# Antibody variants against an actinomycete ribosome-associated protein

The target was a ribosome-associated protein from Actinomycetes.

Target sequence: MAGRIDAGDHRLSYSVGDPAPSLRPGRSGHDEPMRDVEIQDDSIRLGQFLKLADLAADGGDARELLGAGEVTVNGEPESRRGRQLVPGDVVTVGEDGVRVFAPGA

Starting antibody Fv, with heavy (H:) and light (L:) chains each numbered sequentially: VH: QVQLQQSGPRLVRPSQTLSLTCAISGDSITNLDHHWSWIRQSPSRGLEWLGRTAPRASPTNKYAVSVESRITVNPDTSRNQFTLQLNSVTPEDTALYYCAREYDSESSQIGFDYWGQGTLVTVSS VL: QSALTQPASVSGSPGQSITISCTGTSSDIGGGNYVHWYQQHPDKAPKVLLYENSKRPSGVSSRFSGSKSGNTASLTISGLQAEDQADYHCQSDDRNTQSVFGGGTKLTVL

Folding the sequences together gives this model.
């Protein structure tokens, strides 16, 4: 599973073998490519995605992040754990952003 | 047995603020699987969702576009209740107002599974 | 008007089946959002009839069934009974997490 999560690396501008984007922290005015996280179905619930994407350690952590207003979906705060996410949605916790990805879709 | 009990005035003058309260028993407003909404019903518009609040985070409050400039929904954890304030009302705000619980958990979304008894609010001079 | 389109009224005779449609757009029903249905008798608050397109809460008869395809959800009531005479509302979310209701359907049991 390691390395292969980026096999379809067309969703981002860099990879493990291309350190240039990851070596330029603090480049102002430029958004860094966010990582894609693959889902198995056409959609996923937000609480489950936070765990899958390692934005939350477990369900209790996900509940706390959501209840504290720390989570946004497509730039808007969201607190509902059952919110349906589809490919292309962007989930952010603090400054960590992750895009929902479905290569077969 | 979850119950939502509404209170507040039934007559409001144009340009004033409509204020309603929904008291919760059999559940806690701090329950993170639940969100709390106001919904109104009129013959011309049917059911119309107005806004929701979460128990802890006011940035996650969400309001219907049609009223977002005039509405506030606030939880009150010390009294286990939540309120509606709708500013600058007009006769078009005349409606039957409901509070409702939205069940939304990691495993299921049931929609609005408990409703208050309804408060008919008339906006008139 | 309402964000979701329902017929204003439908009717049927006892024992028949009827179907109520609920049509939205790609930004709500068609955008991966669940549809819920509510039954409302006169002078009563709505109550959940179906959730997540087709699931029944405890105590709801299996005569009520639901489905969703594309931008349209359907509620089917089989074996109509007099007590089914009520208003029926569909509800979903849109992609901006607004809750949206249909305009409601008045069912008359003839």
């Amino acid at each position: 599973m390691a390395g292969r999560i980026d096999a379809g690396d067309h969703r981002l501008s860099y990879s493990v073998g291309d350190p240039a984007p990851s070596l330029r922290p603090g480049r102002s005015g430029h958004d860094e490519p966010m990582r894609d996280v693959e889902i198995q179905d056409d959609s996923i619930r937000l609480g489950q995605f936070l765990k899958l994407a390692d934005l939350a350690a477990d369900g209790g952590d996900a509940r706390e992040l959501l209840g504290a207003g720390e989570v946004t979906v497509n730039g808007e705060p969201e607190s509902r754990r059952g919110r349906q996410l589809v490919p292309g949605d962007v989930v952010t916790v603090g400054e960590d952003g992750v895009r929902v990805f479905a290569p077969g879709a | 047995q979850v119950q939502l009990q509404q209170s507040g005035p039934r007559l409001v003058r144009p340009s004033q603020t409509l204020s309603l309260t929904c008291a919760i028993s059999g559940d806690s407003i701090t329950n993170l699987d639940h969100h709390w909404s106001w919904i109104r019903q009129s013959p011309s518009r049917g059911l119309e969702w107005l806004g929701r609040t979460a128990p802890r985070a006011s940035p996650t409050n969400k309001y219907a576009v049609s009223v977002e400039s005039r509405i506030t929904v606030n939880p009150d954890t010390s009294r286990n209740q939540f309120t509606l304030q709708l500013n600058s009302v007009t006769p078009e705000d005349t409606a039957l107002y409901y509070c409702a619980r939205e069940y939304d958990s990691e495993s299921s979304q049931i929609g609005f599974d408990y409703w208050g008894q309804g408060t008919l609010v008339t906006v008139s001079s | 008007q309402s964000a979701l389109t329902q017929p204003a009224s439908v009717s049927g005779s006892p024992g028949q089946s009827i179907t109520i449609s609920c049509t939205g757009t790609s930004s709500d029903i068609g955008g991966g959002n669940y549809v819920h249905w509510y039954q409302q008798h006169p002078d009563k608050a709505p109550k959940v009839l179906l959730y997540e397109n087709s699931k029944r809460p405890s105590g709801v008869s299996s005569r009520f069934s639901g489905s969703k395809s594309g931008n349209t959800a359907s509620l089917t009531i089989s074996g109509l009974q007099a007590e089914d005479q009520a208003d029926y509302h569909c509800q979903s979310d849109d992609r901006n997490t607004q809750s949206v209701f249909g305009g409601g359907t008045k069912l008359t049991v003839l």

All structures and binding outcomes here were predicted by computation, and none was measured.

## Trial 1

The replacement H:S105T added a methyl group in CDR-H3, where H:Ser105 only grazed the target's Arg45, Arg81 and Gly82 (target residues carry no prefix). With this change, engagement with the target was predicted to be enhanced, and the variant became the current lead. H:Thr105 grazed the same residues, so contacts did not explain the gain. Its branched side chain may have steadied the loop.

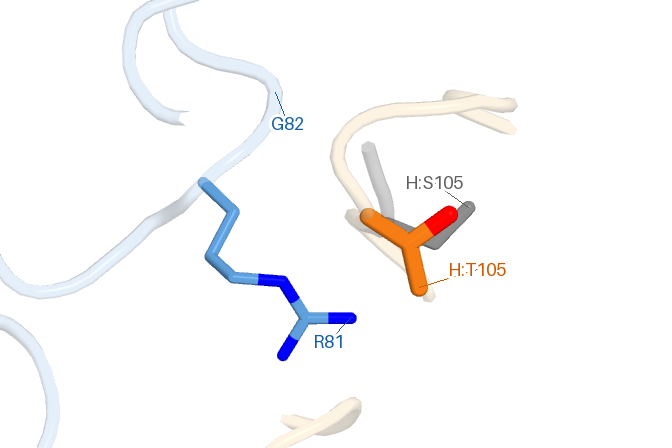
H:S105T beside target Arg81 and Gly82, with the old side chain gray, the new one orange and target residues blue. Throughout, dashed lines are the polar contacts of just the one model drawn; a bond that most other predictions lack is treated as absent in the text.

## Trial 2

H:P59A removed a CDR-H2 proline that rested against Gly69. The binder was predicted to be far looser than the current lead and was set aside. It could not be placed reliably on the target, leaving no contacts to interpret. In this sequence context, the ring may have helped shape the loop.

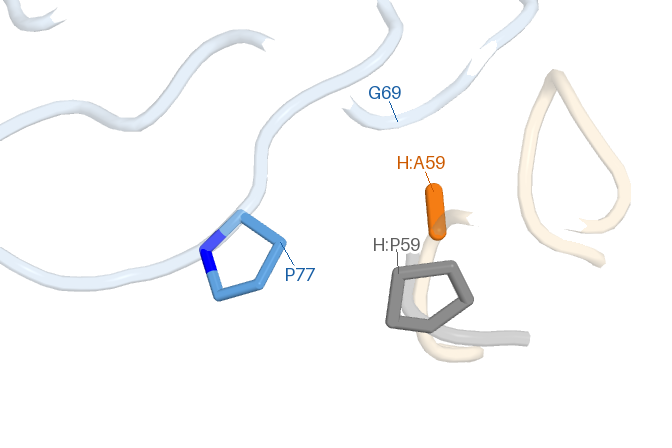
H:P59A laid onto the earlier design's pose, near target Gly69 and Pro77.

## Trial 3

H:P59A was paired with H:A57S. H:Pro59 lay against Gly69, while H:Ala57 had no lasting contact. Carrying both replacements, the binder was improved in predicted binding and became the current lead.

H:Ser57 brushed Gly67, Ala68 and Gly69, H:Ala59 brushed Pro77, and H:His35 lost its packing against Ser79. Since only H:A57S separated this variant from the previous one, serine evidently rescued the proline-free loop, perhaps by altering its preferred shape.

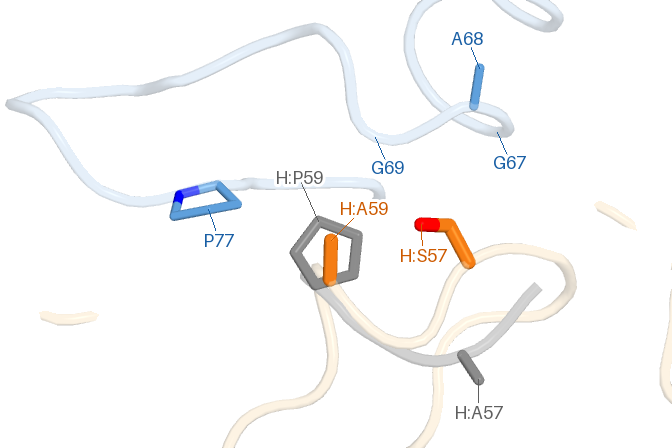
H:A57S and H:P59A with target Gly67, Ala68, Gly69 and Pro77.

## Trial 4

H:T105W put a bulky indole where H:Thr105 now shared a backbone hydrogen bond with Gly82. The replacement was predicted to make the binder looser than the current lead and was dropped.

H:Trp105 leaned on Arg81 but lacked the Gly82 bond. H:Asp104 gained a backbone bond to Arg81 and lost packing against Gly82, H:Glu106 traded its bond to Gln48 for packing, and H:Lys62 lost its salt bridge to Glu76. The ring probably displaced a closely fitted loop.

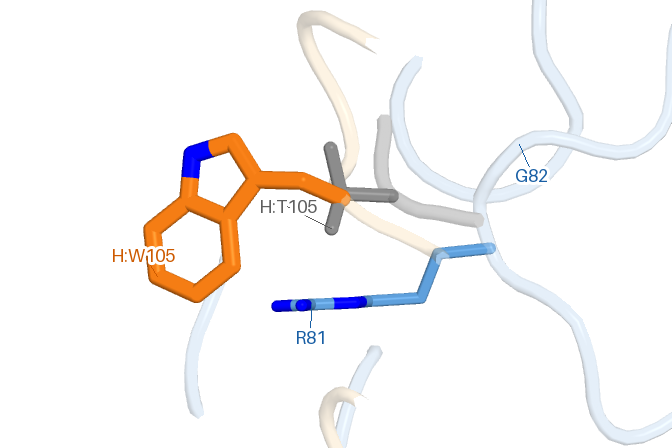
H:T105W with target Arg81 and Gly82.

## Trial 5

H:H35Y enlarged a CDR-H1 histidine that hydrogen-bonded to Ser79 and lay against Arg80. The variant was modelled as a worse binder than the current lead and was not kept. H:Tyr35 packed against both residues, but its hydrogen bond went to the Ser79 backbone. The smaller imidazole likely offered better geometry.

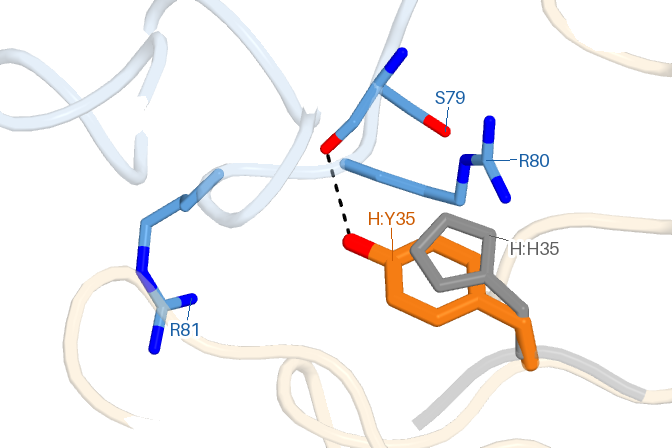
H:H35Y with target Ser79, Arg80 and Arg81.

## Trial 6

H:R52S, H:P55L and H:D104E came together. H:Arg52 pressed against Arg80 despite their like charges, and H:Pro55 made no consistent contact. H:Asp104 touched Arg80 and Gly82 and bonded to the backbone of Arg81 and Gly82.

With these replacements, engagement was predicted to be severely impaired, and the current lead stood. No dependable binding arrangement emerged. Glutamate's extra length could have spoiled the backbone bonds, but either CDR-H2 change might also have been responsible.

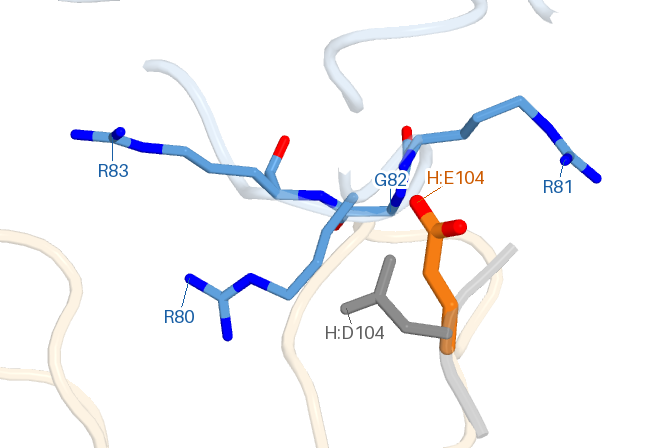
H:D104E laid onto the earlier design's pose, near target Arg80, Arg81, Gly82 and Arg83.

## Trial 7

L:Y34W replaced a CDR-L1 tyrosine that hydrogen-bonded to Arg45 and packed against Arg45 and Gln84. Predicted binding was on par with the current lead, which was retained.

L:Trp34 kept only the Gln84 contact. Hydrogen bonds from H:Ser107 to Arg45 and H:Gln109 to Gly82 disappeared, while H:His35 regained packing against Ser79. Either packing compensated, or those bonds contributed little.

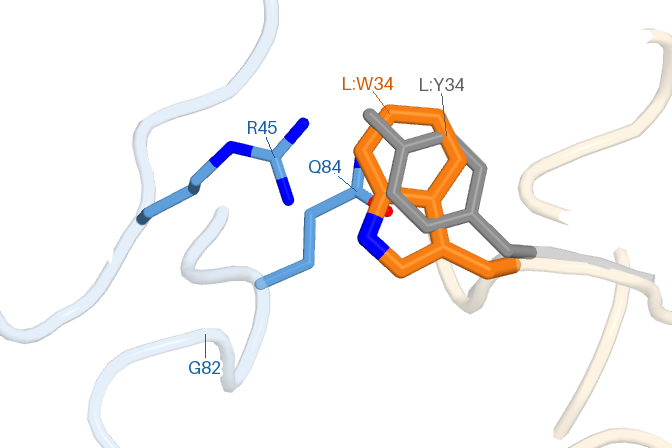
L:Y34W with target Arg45, Gly82 and Gln84.

## Trial 8

This trial combined H:L32E, H:T60Q and L:T97E. H:Leu32 rested on Arg63 and L:Thr97 on Arg83, while H:Thr60 lay along Pro77, Glu78 and Ser79, hydrogen-bonding to the last. The set was predicted to make the binder much looser than the current lead and was discarded.

The complex was too uncertain to assign a cause. Glutamine may have crowded the snug H:Thr60 site, or L:Glu97 may have been repelled by Glu78.

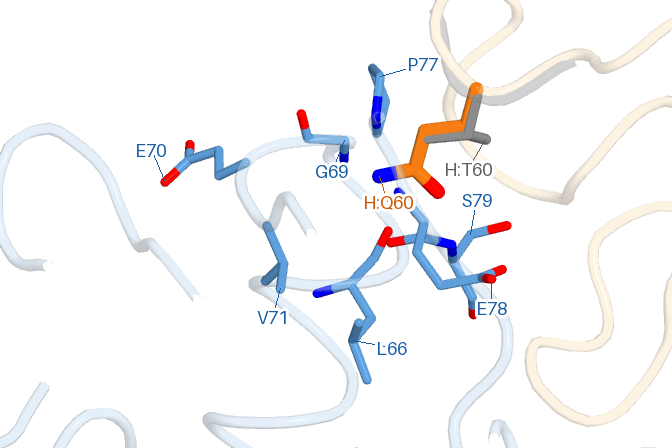
H:T60Q laid onto the earlier design's pose, near target Gly69, Pro77, Glu78 and Ser79.

## Trial 9

L:T97S removed a methyl group from the CDR-L3 threonine that rested on Arg83. The variant was predicted to be a better binder and became the current lead. L:Ser97 hydrogen-bonded to Glu78 and Arg80. Losing the methyl probably let the hydroxyl, which can both donate and accept hydrogen bonds, settle between these oppositely charged residues.

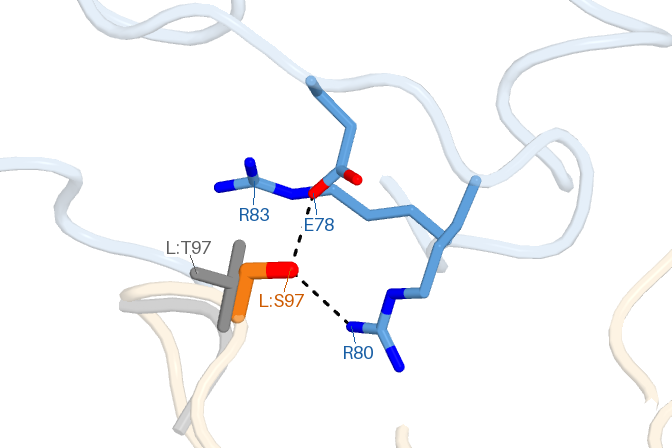
L:T97S with target Glu78, Arg80 and Arg83, the old binder laid onto the new pose.

## Trial 10

H:S108R, L:G32Y and L:Q98R were introduced together. H:Ser108 skimmed Arg45, L:Gly32 skimmed Ser43, Gln84 and Val86, and L:Gln98 had no stable contact. Engagement was predicted to be enhanced, making this variant the current lead.

The binder shifted on the target. L:Tyr32 packed against Asp42, Ser43 and Val86, and its backbone bonded to Gln84. H:Arg108 only skimmed Arg45, and L:Arg98 found no partner. Arg81 gained a backbone bond from H:Leu32 and packing from H:Thr105, although H:Lys62 approached the like-charged Arg83. The broader contact plausibly helped, but no single replacement could be credited.

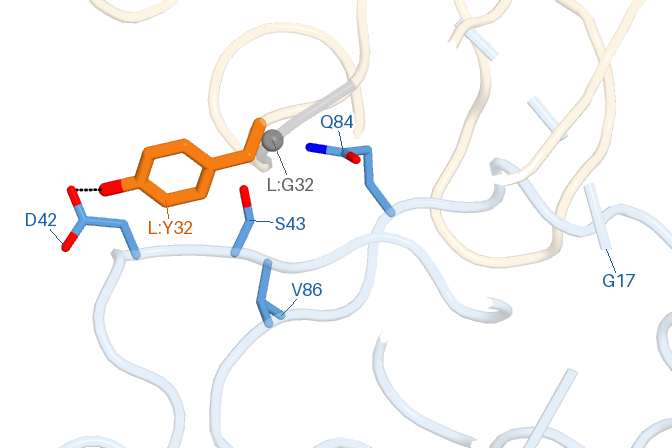
L:G32Y with target Asp42, Ser43, Gln84 and Val86, the old binder laid onto the new pose.

## Trial 11

L:Y32N exchanged the ring lying against Asp42, Ser43 and Val86 for a small amide. The binder was computed to be about level with the current lead, so tyrosine stayed. L:Asn32 kept the Ser43 packing and the backbone bond to Gln84, while H:Thr105 lost its bond to Gly82. The aromatic ring therefore seemed unnecessary for the preceding gain.

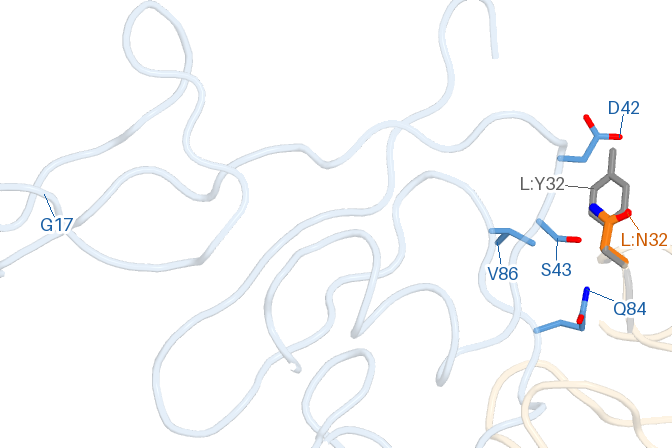
L:Y32N with target Asp42, Ser43, Gln84 and Val86.

## Trial 12

H:D33S was combined with the reversion L:S97T. In CDR-H1, H:Asp33 formed salt bridges with Arg63 and Arg81, while L:Ser97 bonded to Glu78 and Arg80 and touched Arg83. Carrying this pair, the binder was impaired in predicted binding, and the current lead remained.

H:Ser33 offered only a hydrogen bond to Arg81, and L:Thr97 bonded to Glu78 but not Arg80. H:Glu106 lost a backbone bond to Arg45, though H:Lys62 gained a salt bridge to Glu78. Trial 9 suggested that threonine was partly responsible, and the lost charge pairing may have added to the cost.

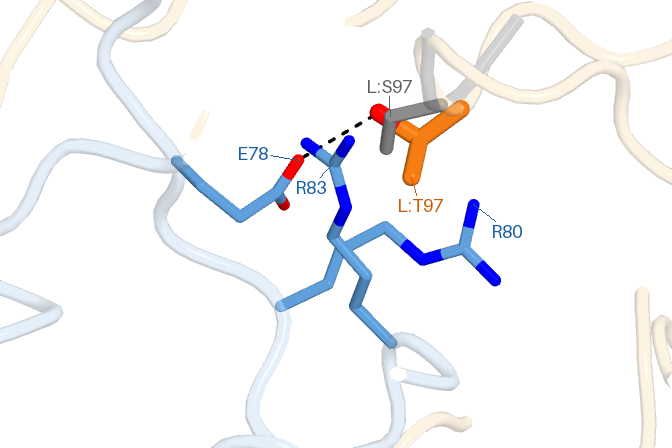
L:S97T with target Glu78, Arg80 and Arg83.

## Trial 13

H:L32P and L:Y51P put prolines in CDR-H1 and the light framework. H:Leu32 touched Arg63 and bonded through its backbone to Arg81, whereas L:Tyr51 had no regular target partner. The pair made the binder neither tighter nor looser in prediction than the current lead and was not adopted.

H:Pro32 preserved leucine's contacts, probably explaining the tolerance, and L:Pro51 remained uninvolved. New packing of H:Arg56 against Gly67 may have offset the lost bridge from H:Asp33 to Arg63 and reduced CDR-H3 contact with Gly82.

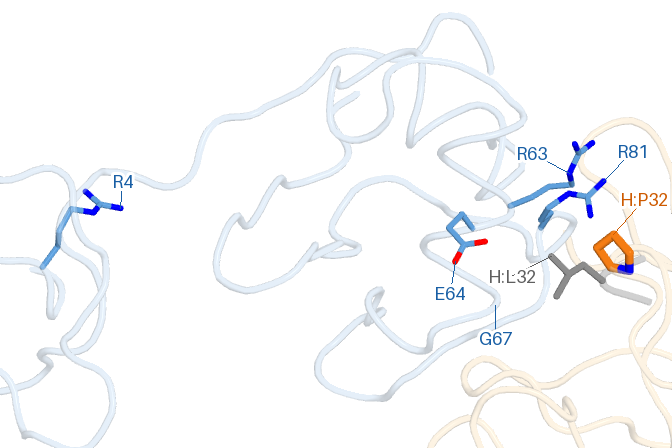
H:L32P with target Arg63, Glu64, Gly67 and Arg81.

## Trial 14

H:Y114T shrank a CDR-H3 tyrosine that had no persistent target contact. The variant was predicted to be about as good a binder as the current lead, which stayed in place. H:Thr114 did not engage the target either, suggesting that this position mattered little to recognition.

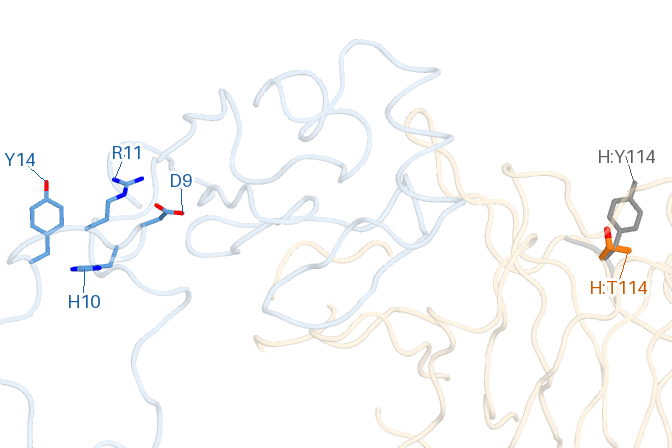
H:Y114T with target Asp9, His10, Arg11 and Tyr14.

## Trial 15

H:D33Y, H:Y103G and H:Y114E changed the aspartate bridging Arg63 and Arg81, along with two CDR-H3 tyrosines lacking stable contacts. With these replacements, engagement was predicted to be impaired relative to the current lead, and the variant was dropped.

H:Tyr33 hydrogen-bonded to Arg63 and leaned on Arg81, but could not pair with their charges. H:Gly103 and H:Glu114 found no partners. H:Asp104 switched its salt bridge from Arg80 to Arg45 as neighbouring contacts rearranged. Lost charge pairing and a more flexible CDR-H3 were both plausible causes.

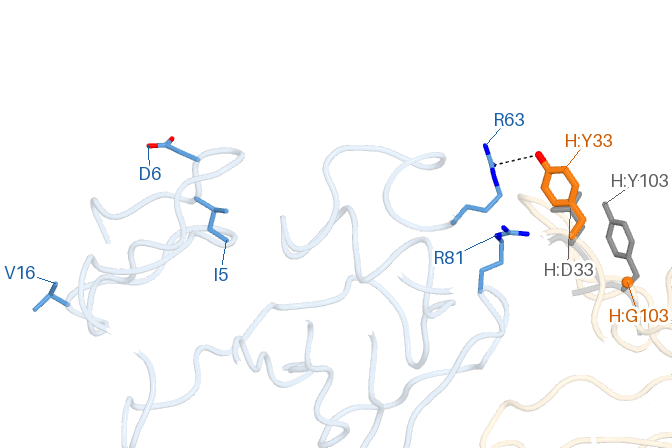
H:D33Y and H:Y103G with target Ile5, Asp6, Val16, Arg63 and Arg81.

## What the predictions favored

The best design came from trial 10 and was predicted to bind far better than the start. It carried H:A57S, H:P59A, H:S105T, H:S108R, L:G32Y, L:T97S and L:Q98R.

Final sequence: VH: QVQLQQSGPRLVRPSQTLSLTCAISGDSITNLDHHWSWIRQSPSRGLEWLGRTAPRSSATNKYAVSVESRITVNPDTSRNQFTLQLNSVTPEDTALYYCAREYDTESRQIGFDYWGQGTLVTVSS VL: QSALTQPASVSGSPGQSITISCTGTSSDIGGYNYVHWYQQHPDKAPKVLLYENSKRPSGVSSRFSGSKSGNTASLTISGLQAEDQADYHCQSDDRNSRSVFGGGTKLTVL

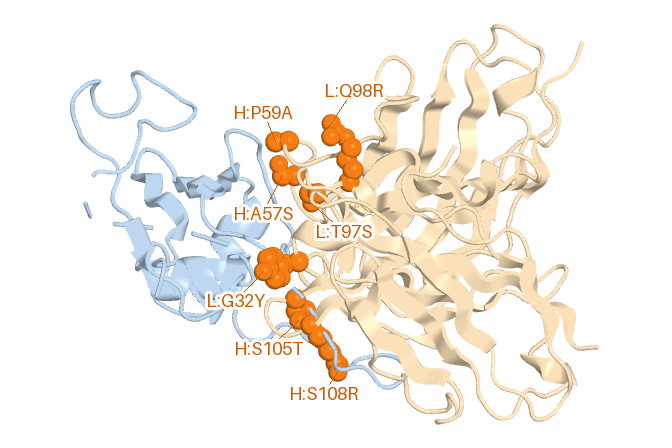
The final complex, with the target pale blue, the binder pale orange and side chains differing from the start as orange spheres.

The predictions favored well-placed acidic side chains against this arginine-rich surface. H:Glu102, H:Asp104 and L:Asp93 paired with Arg80, H:Asp33 with Arg63 and Arg81, H:Glu106 with Arg81, and L:Glu52 with Arg45, although none was varied alone.

Along the target loop from Pro77 to Gly82, compact polar residues were preferred: H:His35 over tyrosine, H:Thr105 over serine or tryptophan, and L:Ser97 over threonine. H:Thr60 also fitted closely there. Positions H:32 and L:32, which bonded through their backbones, tolerated quite different side chains, and L:34 accepted another aromatic ring.

The predictions argued against extra bulk along the central target loop, against combinations that removed H:Asp33 or lengthened H:Asp104 or H:Thr60, and against H:P59A without H:A57S.